User: The target is a bacterial PIN domain-containing protein, and the binder is an antibody Fv.

Target: MQRSVYLDSTIPSYLFDERTGIQTYVEVTKKWWEEERQHFDIWLSEATIAELSQGNYPNKDQIITCVSNIQILPPDDQIANIVQVYLENYLMPRGLTGDALHLAYASYYKIDFLLTWNCNHLANANKKQHIRIINTRMNLFTPEIVTPLELFTEIHDDY

Starting design: VH: EVKLQESGGGLVQPGGSMKLSCVASGFISFFSIISWVRQSPEKGLEWVAEIIRIIRKVATHYAESVKGKFIISRDDSKSRLYLQMNSLRAEDTGIYYCVLWTAYFPGPQYWGQGTSVTVSS VL: DIQLTQSPAFMAASPGEKVTITCSVSSSVAQDDTHWYQQKSETSPKPWIYGEFEFFSGVPVRFSGSGSGTSYSLTISSMEAEDAATYYCQQDEDYIITFGGGTKLEIK

The two are predicted to dock like this:
Amino acid sequence: MQRSVYLDSTIPSYLFDERTGIQTYVEVTKKWWEEERQHFDIWLSEATIAELSQGNYPNKDQIITCVSNIQILPPDDQIANIVQVYLENYLMPRGLTGDALHLAYASYYKIDFLLTWNCNHLANANKKQHIRIINTRMNLFTPEIVTPLELFTEIHDDY
Amino acid sequence: EVKLQESGGGLVQPGGSMKLSCVASGFISFFSIISWVRQSPEKGLEWVAEIIRIIRKVATHYAESVKGKFIISRDDSKSRLYLQMNSLRAEDTGIYYCVLWTAYFPGPQYWGQGTSVTVSS
Amino acid sequence: DIQLTQSPAFMAASPGEKVTITCSVSSSVAQDDTHWYQQKSETSPKPWIYGEFEFFSGVPVRFSGSGSGTSYSLTISSMEAEDAATYYCQQDEDYIITFGGGTKLEIK
Repeated sequence: MQRSVYLDSTIPSYLFDERTGIQTYVEVTKKWWEEERQHFDIWLSEATIAELSQGNYPNKDQIITCVSNIQILPPDDQIANIVQVYLENYLMPRGLTGDALHLAYASYYKIDFLLTWNCNHLANANKKQHIRIINTRMNLFTPEIVTPLELFTEIHDDY
Repeated sequence: EVKLQESGGGLVQPGGSMKLSCVASGFISFFSIISWVRQSPEKGLEWVAEIIRIIRKVATHYAESVKGKFIISRDDSKSRLYLQMNSLRAEDTGIYYCVLWTAYFPGPQYWGQGTSVTVSS
Repeated sequence: DIQLTQSPAFMAASPGEKVTITCSVSSSVAQDDTHWYQQKSETSPKPWIYGEFEFFSGVPVRFSGSGSGTSYSLTISSMEAEDAATYYCQQDEDYIITFGGGTKLEIK
């Protein structure tokens, strides 16, 4: 049985990002997308789609097309309750409710990995500890929060 | 297009009540944060209250200075928000803005034009 | 609660001058971000810059934001007459939304 991965918007966004300052992360993301994603059950939510649809930026249509066939976790009122607990316990500021939504979807549906480049709010050691404490108090599963650097399977066929 | 338009301000005596209204249209989201922010020369910009919609759940929060005096509500069928203001004092004088925070952009992105509230004898 | 102190409260600049407006935060914030608003007379505040290097639509490229920890800045690389306005910083740490006191910027 394949393990599950929830993508936040940074993952599909980085697939088409042309900024020179992050090209190493773009290349890692493309490698993961091409070589690793078939090893996992990949999920989005409407929070991911809404973030990708917001604003006007280069390659937006390509990014949205790229993820158009990926399955969507359904919304549920319990997810809204979880997000409210995250906000009330100072896990995330109100201006970043999207990150709270990503975490709540992955926690509620017991997704094995939350894949993100958001090192300030999600993929951060101090935040991971706080997230685990809050989720444990709610009896919620806590996904393993990782960047693409951390989610490659062992490759024996290189040889 | 997102549009926010406040109404209901005016002159009121200390101890009085007033209800502000905000028509909020042009956005489609299963989550939103809509706030009232007021502005006065003495205090500058001051967050007052918010109403949060996450999927189908609604929650409200208030600044300590107005807790117990103000009540925020919404009527989704009319695309309206309301701010019921009770026990008004001179310090509540200011321009009241309805603002929309999107969950995916830090800070309020959309502001109405404001409605003026004066609490004076 | 977070307190935001803007400096200077008032300044004037000649066309072409570099302008720097500072926002000091009473304690380090987890987001390492600050939001900036421009307000001209008789209008509502406009979102101007958020703490990343991205601009809102319509903001001239001469505006930029920077900073971390307890000190944040809004910079205008070359002042223009249309930049005369009041600028506010804003933080939403501890689930309290706090604005700075404002910096009134005039053209000389």

With each chain numbered sequentially, where does the antibody sit?

Advisor: Its heavy-chain loops cover helical target residues around E46 to E51, D77 to V83 and T97 to L101. Both chains meet a target loop carrying P93, R94 and G95. All structures and binding shifts here are computed predictions, not measurements.

User: The first round pairs heavy-chain Y104D with light-chain E54R. Y104 rests against target A47, A50, E51, Q54 and G98, while E54 has no steady contact. Does this improve binding, or is it a liability?

Advisor: Neither; it is predicted to be about neutral, so the start remains the running best. D104 touches only target E51, and light-chain R54 makes no lasting contact. Heavy-chain F30 gains target P75 and Y105, perhaps offsetting the lost ring.

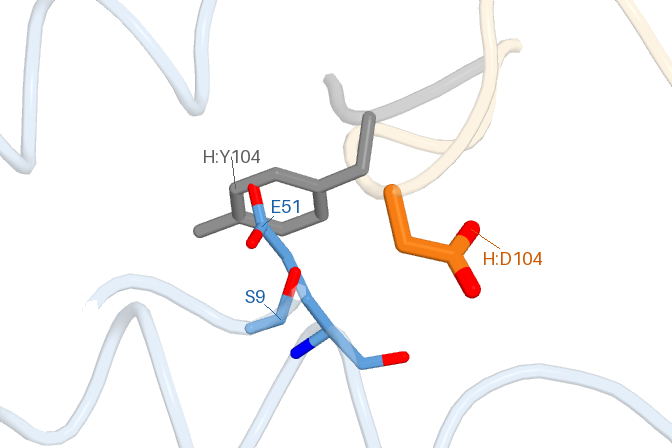
Heavy-chain Y104D near target E51, with the old binder overlaid on the new pose, the old side chain gray, the new orange and target residues blue. The close-ups each come from a single predicted structure, whose polar contacts are dashed; only those that persist from model to model count as bonds in the text.

User: In which direction does heavy-chain Y104F, at that same tyrosine, shift affinity?

Advisor: Upward, by prediction, and it becomes the running best. F104 keeps target A50, E51 and G98, while heavy-chain T102 gains a hydrogen bond to target Q54. The hydroxyl seems dispensable, and a plain ring may suit the small nonpolar residues here.

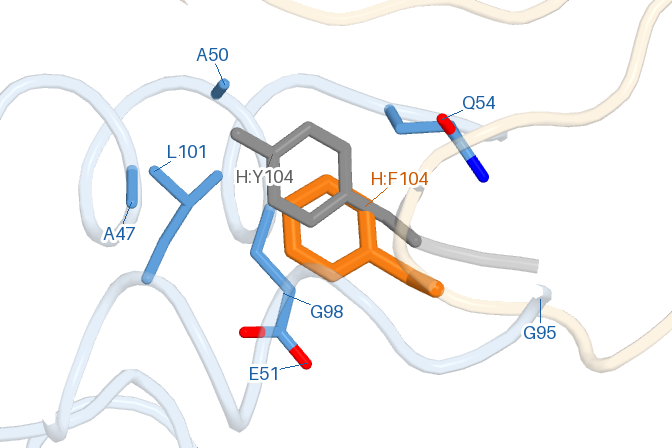
Heavy-chain Y104F among target A47, A50, E51, Q54 and G98.

User: Light-chain I97 grazes target R94. Would I97R be a stronger or a weaker candidate?

Advisor: Weaker in the model, so it is dropped. The arginine puts a positive charge beside R94, probably causing repulsion, and heavy-chain T102 loses its bond to target Q54.

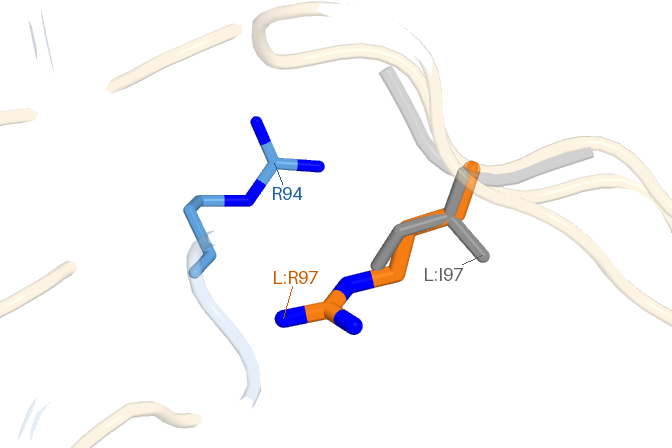
Light-chain I97R beside target R94, with the old binder overlaid on the new pose.

User: Heavy-chain W101 contacts target G95, and light-chain Y95 contacts target R94. Weaker or stronger with W101Y and Y95W?

Advisor: Predicted stronger, and both are carried forward. Y101 lies against R94, while W95 spans target L87, E88 and R94 and makes a backbone hydrogen bond to R94. Aromatic rings often pack well against arginine, which may explain the gain, though neither change is isolated.

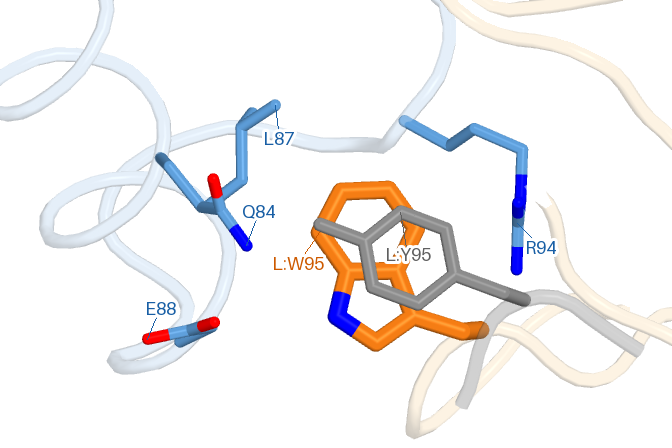
Light-chain Y95W with target L87, E88 and R94.

User: Heavy-chain A103 makes backbone hydrogen bonds to target T97 and G98, and light-chain I97 now packs against R94. Are A103Y and I97A together an improvement or a liability?

Advisor: A large predicted liability, so neither stays. Y103 touches target A50, E51 and G98 but loses those bonds, and A97 hardly reaches R94. The bulky ring may push the backbones apart, although the shortened light-chain residue could share the blame.

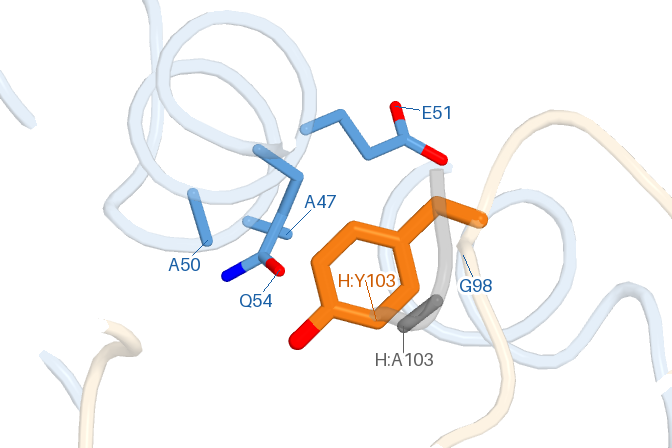
Heavy-chain A103Y near target A50, E51 and G98, with the old binder overlaid on the new pose.

User: Heavy-chain F31 sits against target A47, A50 and L101. Which way does F31L move affinity?

Advisor: It is expected to rise, giving a new running best. L31 keeps L101 and reaches target T97, while heavy-chain I28 gains target Q54. Leucine stays hydrophobic with less bulk, so it may fit better between the helices.

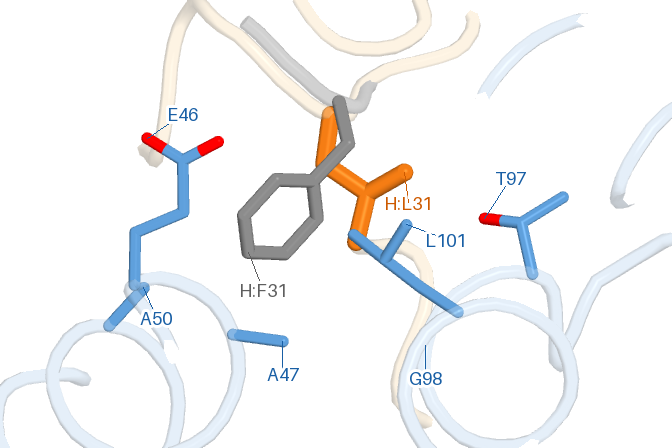
Heavy-chain F31L with target A47, A50, T97 and L101.

User: Heavy-chain F30 touches target E46 and A50, and F104 touches target E51 and G98. Do F30L and F104D make a stronger or a weaker candidate?

Advisor: A weaker one, as modelled, and both are discarded. L30 contacts target E46, A47 and L101, while D104 brings its negative charge close to E51. Repulsion is plausible, but aspartate was tolerated in the first round's pairing, so losing the F30 ring may matter too.

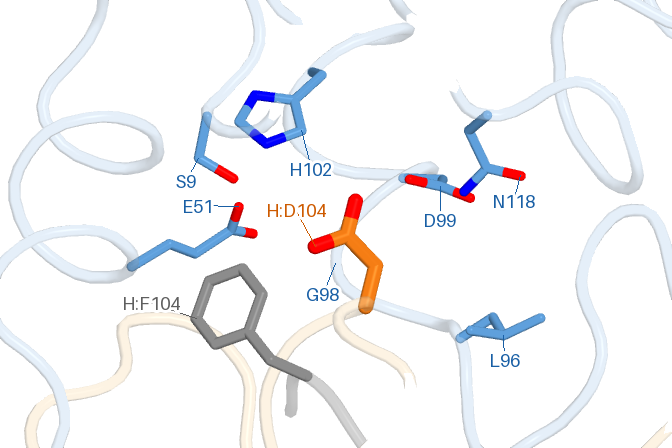
Heavy-chain F104D near target E51, G98 and D99.

User: Weaker or stronger with heavy-chain F30T alone, replacing the ring against target E46 and A50?

Advisor: Weaker, the prediction says, so F30 stays. Threonine retains only A50, which heavy-chain I28 stops touching. A short polar side chain probably covers too little of this helix.

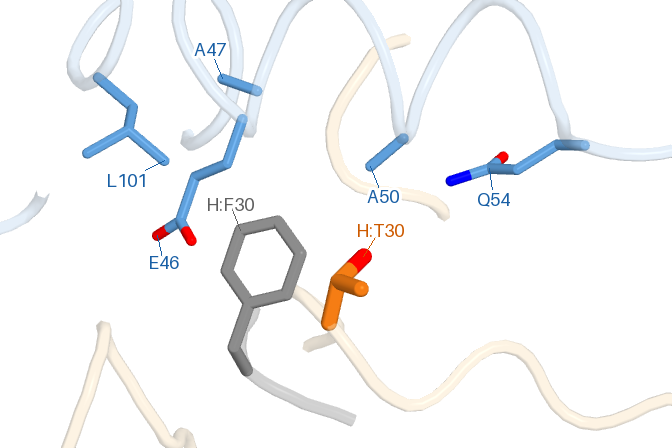
Heavy-chain F30T facing target E46, A47 and A50.

User: Light-chain D33 just brushes target P93, and light-chain E93 just brushes target Y90. Do D33F and E93Y help binding or hurt it?

Advisor: They are predicted to help, and both join the running best. F33 settles against target Y90, M92 and P93, and Y93 against Y90. Heavy-chain F30 also gains target A47 and L101. Rings likely suit this hydrophobic stretch better than acids, though the credit cannot be divided.

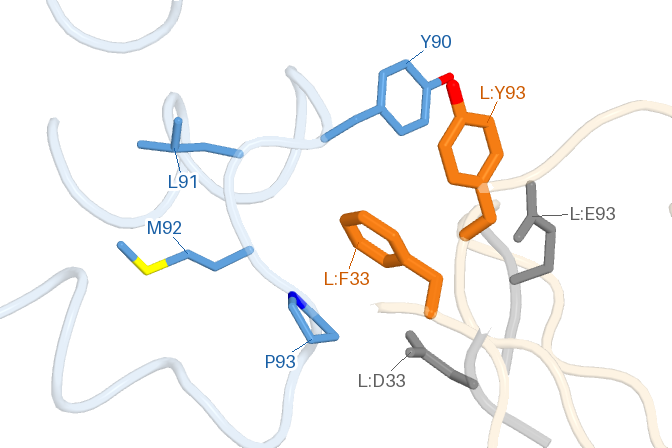
Light-chain D33F and E93Y beside target Y90, M92 and P93.

User: Heavy-chain I33 leans on target R94, and heavy-chain T102 now only skims target Q54. Where does affinity go with I33Y and T102L?

Advisor: Downward in the calculation, so the pair is set aside. Y33 keeps R94 and hydrogen-bonds to target T97, and L102 packs against Q54. However, heavy-chain I54 loses target V83 and light-chain F53 loses target N120, suggesting that the added bulk shifts the fit.

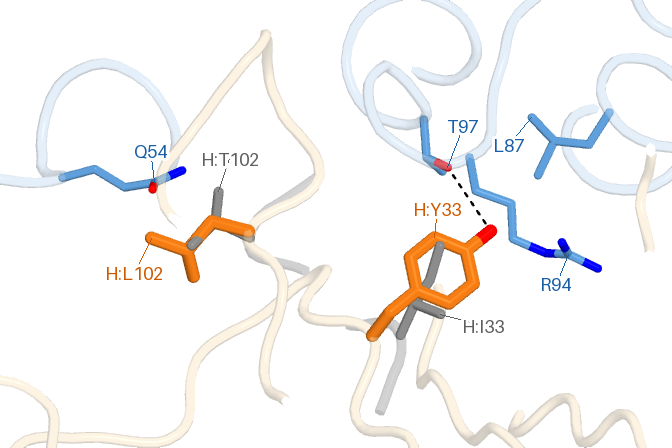
Heavy-chain I33Y and T102L with target Q54, R94 and T97.

User: Neither heavy-chain I34 nor light-chain T34 has a steady target contact. Is the variant with I34M and T34L stronger or weaker?

Advisor: Neither; it is predicted to be about equivalent, and the running best is unchanged. The new side chains also make no lasting target contact, which probably explains the indifference.

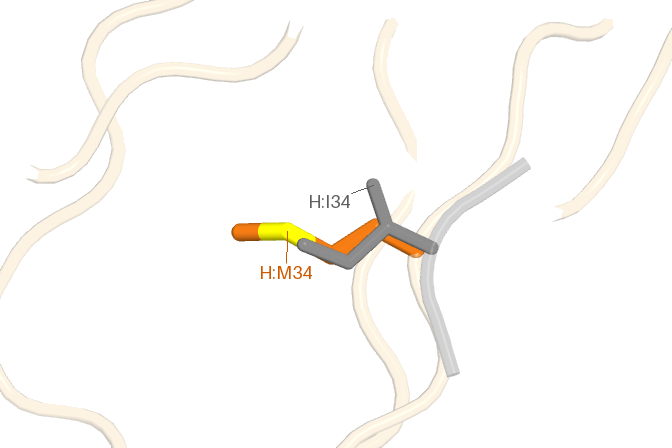
Heavy-chain I34M, with no target residue close enough to draw.

User: Weaker or stronger with heavy-chain I33Y alone, in place of the isoleucine against target R94?

Advisor: Modelled as weaker, so I33 remains. Y33 touches R94 and hydrogen-bonds to the backbone of target R94 and G95, but light-chain D92 loses a bond to the R94 backbone. Tyrosine may crowd an already well-surrounded loop, and its extra hydrogen bonds do not compensate.

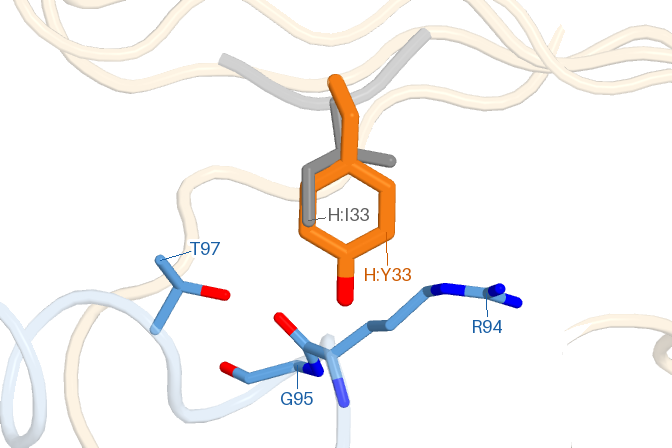
Heavy-chain I33Y near target R94, G95 and T97.

User: Heavy-chain F104 covers target A47, E51 and G98, and light-chain I97 lies against R94. Are F104N and I97W a benefit or a liability?

Advisor: A predicted liability, and neither is kept. N104 only grazes target G95 and L96, and W97 scarcely meets R94 despite its size. Heavy-chain F105 also loses target L96, and light-chain E54 its hydrogen bond to target H121. Poorer packing at either changed position could be responsible.

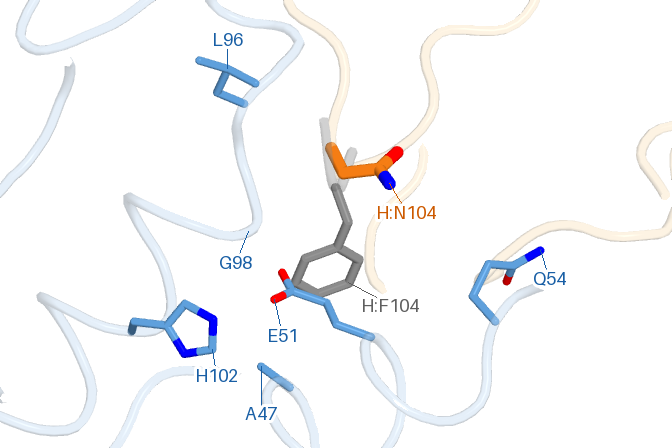
Heavy-chain F104N near target A47, E51, L96 and G98.

User: Heavy-chain F30 now spans target E46, A47, A50 and L101. How does F30I shift affinity?

Advisor: Predicted affinity drops, so the change is rejected. I30 holds E46 and A50 but loses A47 and L101. Hydrophobicity alone seems insufficient without the ring's breadth.

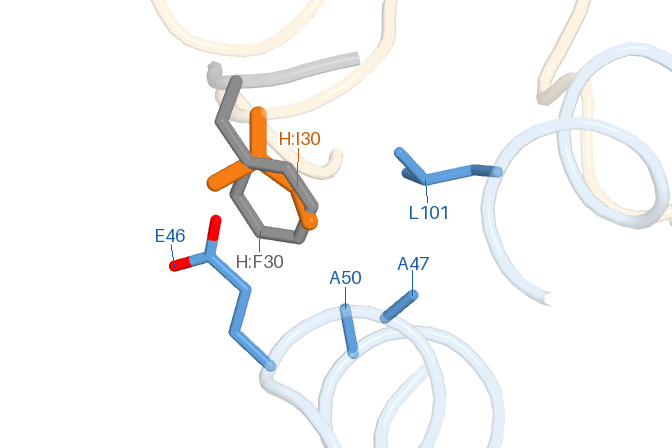
Heavy-chain F30I with target E46, A47, A50 and L101.

User: Which design is best overall?

Advisor: The one carrying heavy-chain F31L, W101Y and Y104F with light-chain D33F, E93Y and Y95W. It is predicted to bind far better than the start, with a confidently modelled interface.

Final design: VH: EVKLQESGGGLVQPGGSMKLSCVASGFISFLSIISWVRQSPEKGLEWVAEIIRIIRKVATHYAESVKGKFIISRDDSKSRLYLQMNSLRAEDTGIYYCVLYTAFFPGPQYWGQGTSVTVSS VL: DIQLTQSPAFMAASPGEKVTITCSVSSSVAQDFTHWYQQKSETSPKPWIYGEFEFFSGVPVRFSGSGSGTSYSLTISSMEAEDAATYYCQQDYDWIITFGGGTKLEIK

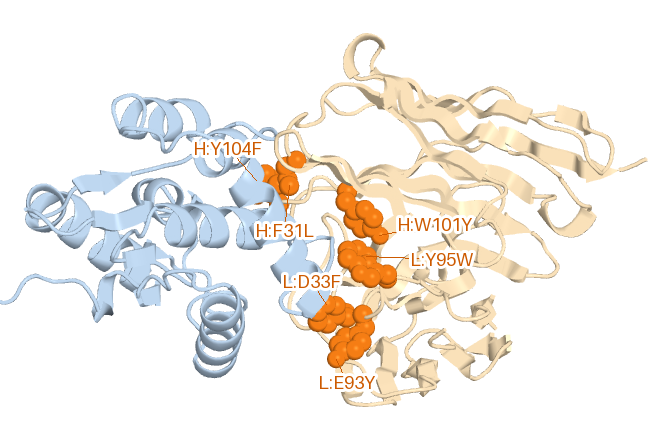
The whole final complex, with the target pale blue, the binder pale orange and side chains that differ from the start as orange spheres.

User: What does this target want from a binder?

Advisor: On the helices around target A47, A50 and L101, the predictions favor phenylalanine at heavy-chain 30 and 104 and leucine at 31. They favor a small residue at heavy-chain 103, whose backbone bonds to target G98.

Along target Y90 to P93, they favor aromatics at light-chain 33 and 93, judged as a pair. Around target R94, they favor isoleucine at heavy-chain 33 and light-chain 97, plus the pairing of heavy-chain Y101 with light-chain W95. Heavy-chain E50 and R56 form salt bridges to target R94 and D77 respectively, while heavy-chain I54 and I55 pack around target I79 to V83, though no round tests these four.

The predictions argue against positive charge beside R94, tyrosine at heavy-chain 33 and smaller residues at heavy-chain 30. Less certainly, since the changes come in pairs, they disfavor bulk at heavy-chain 103 and short polar residues at 104.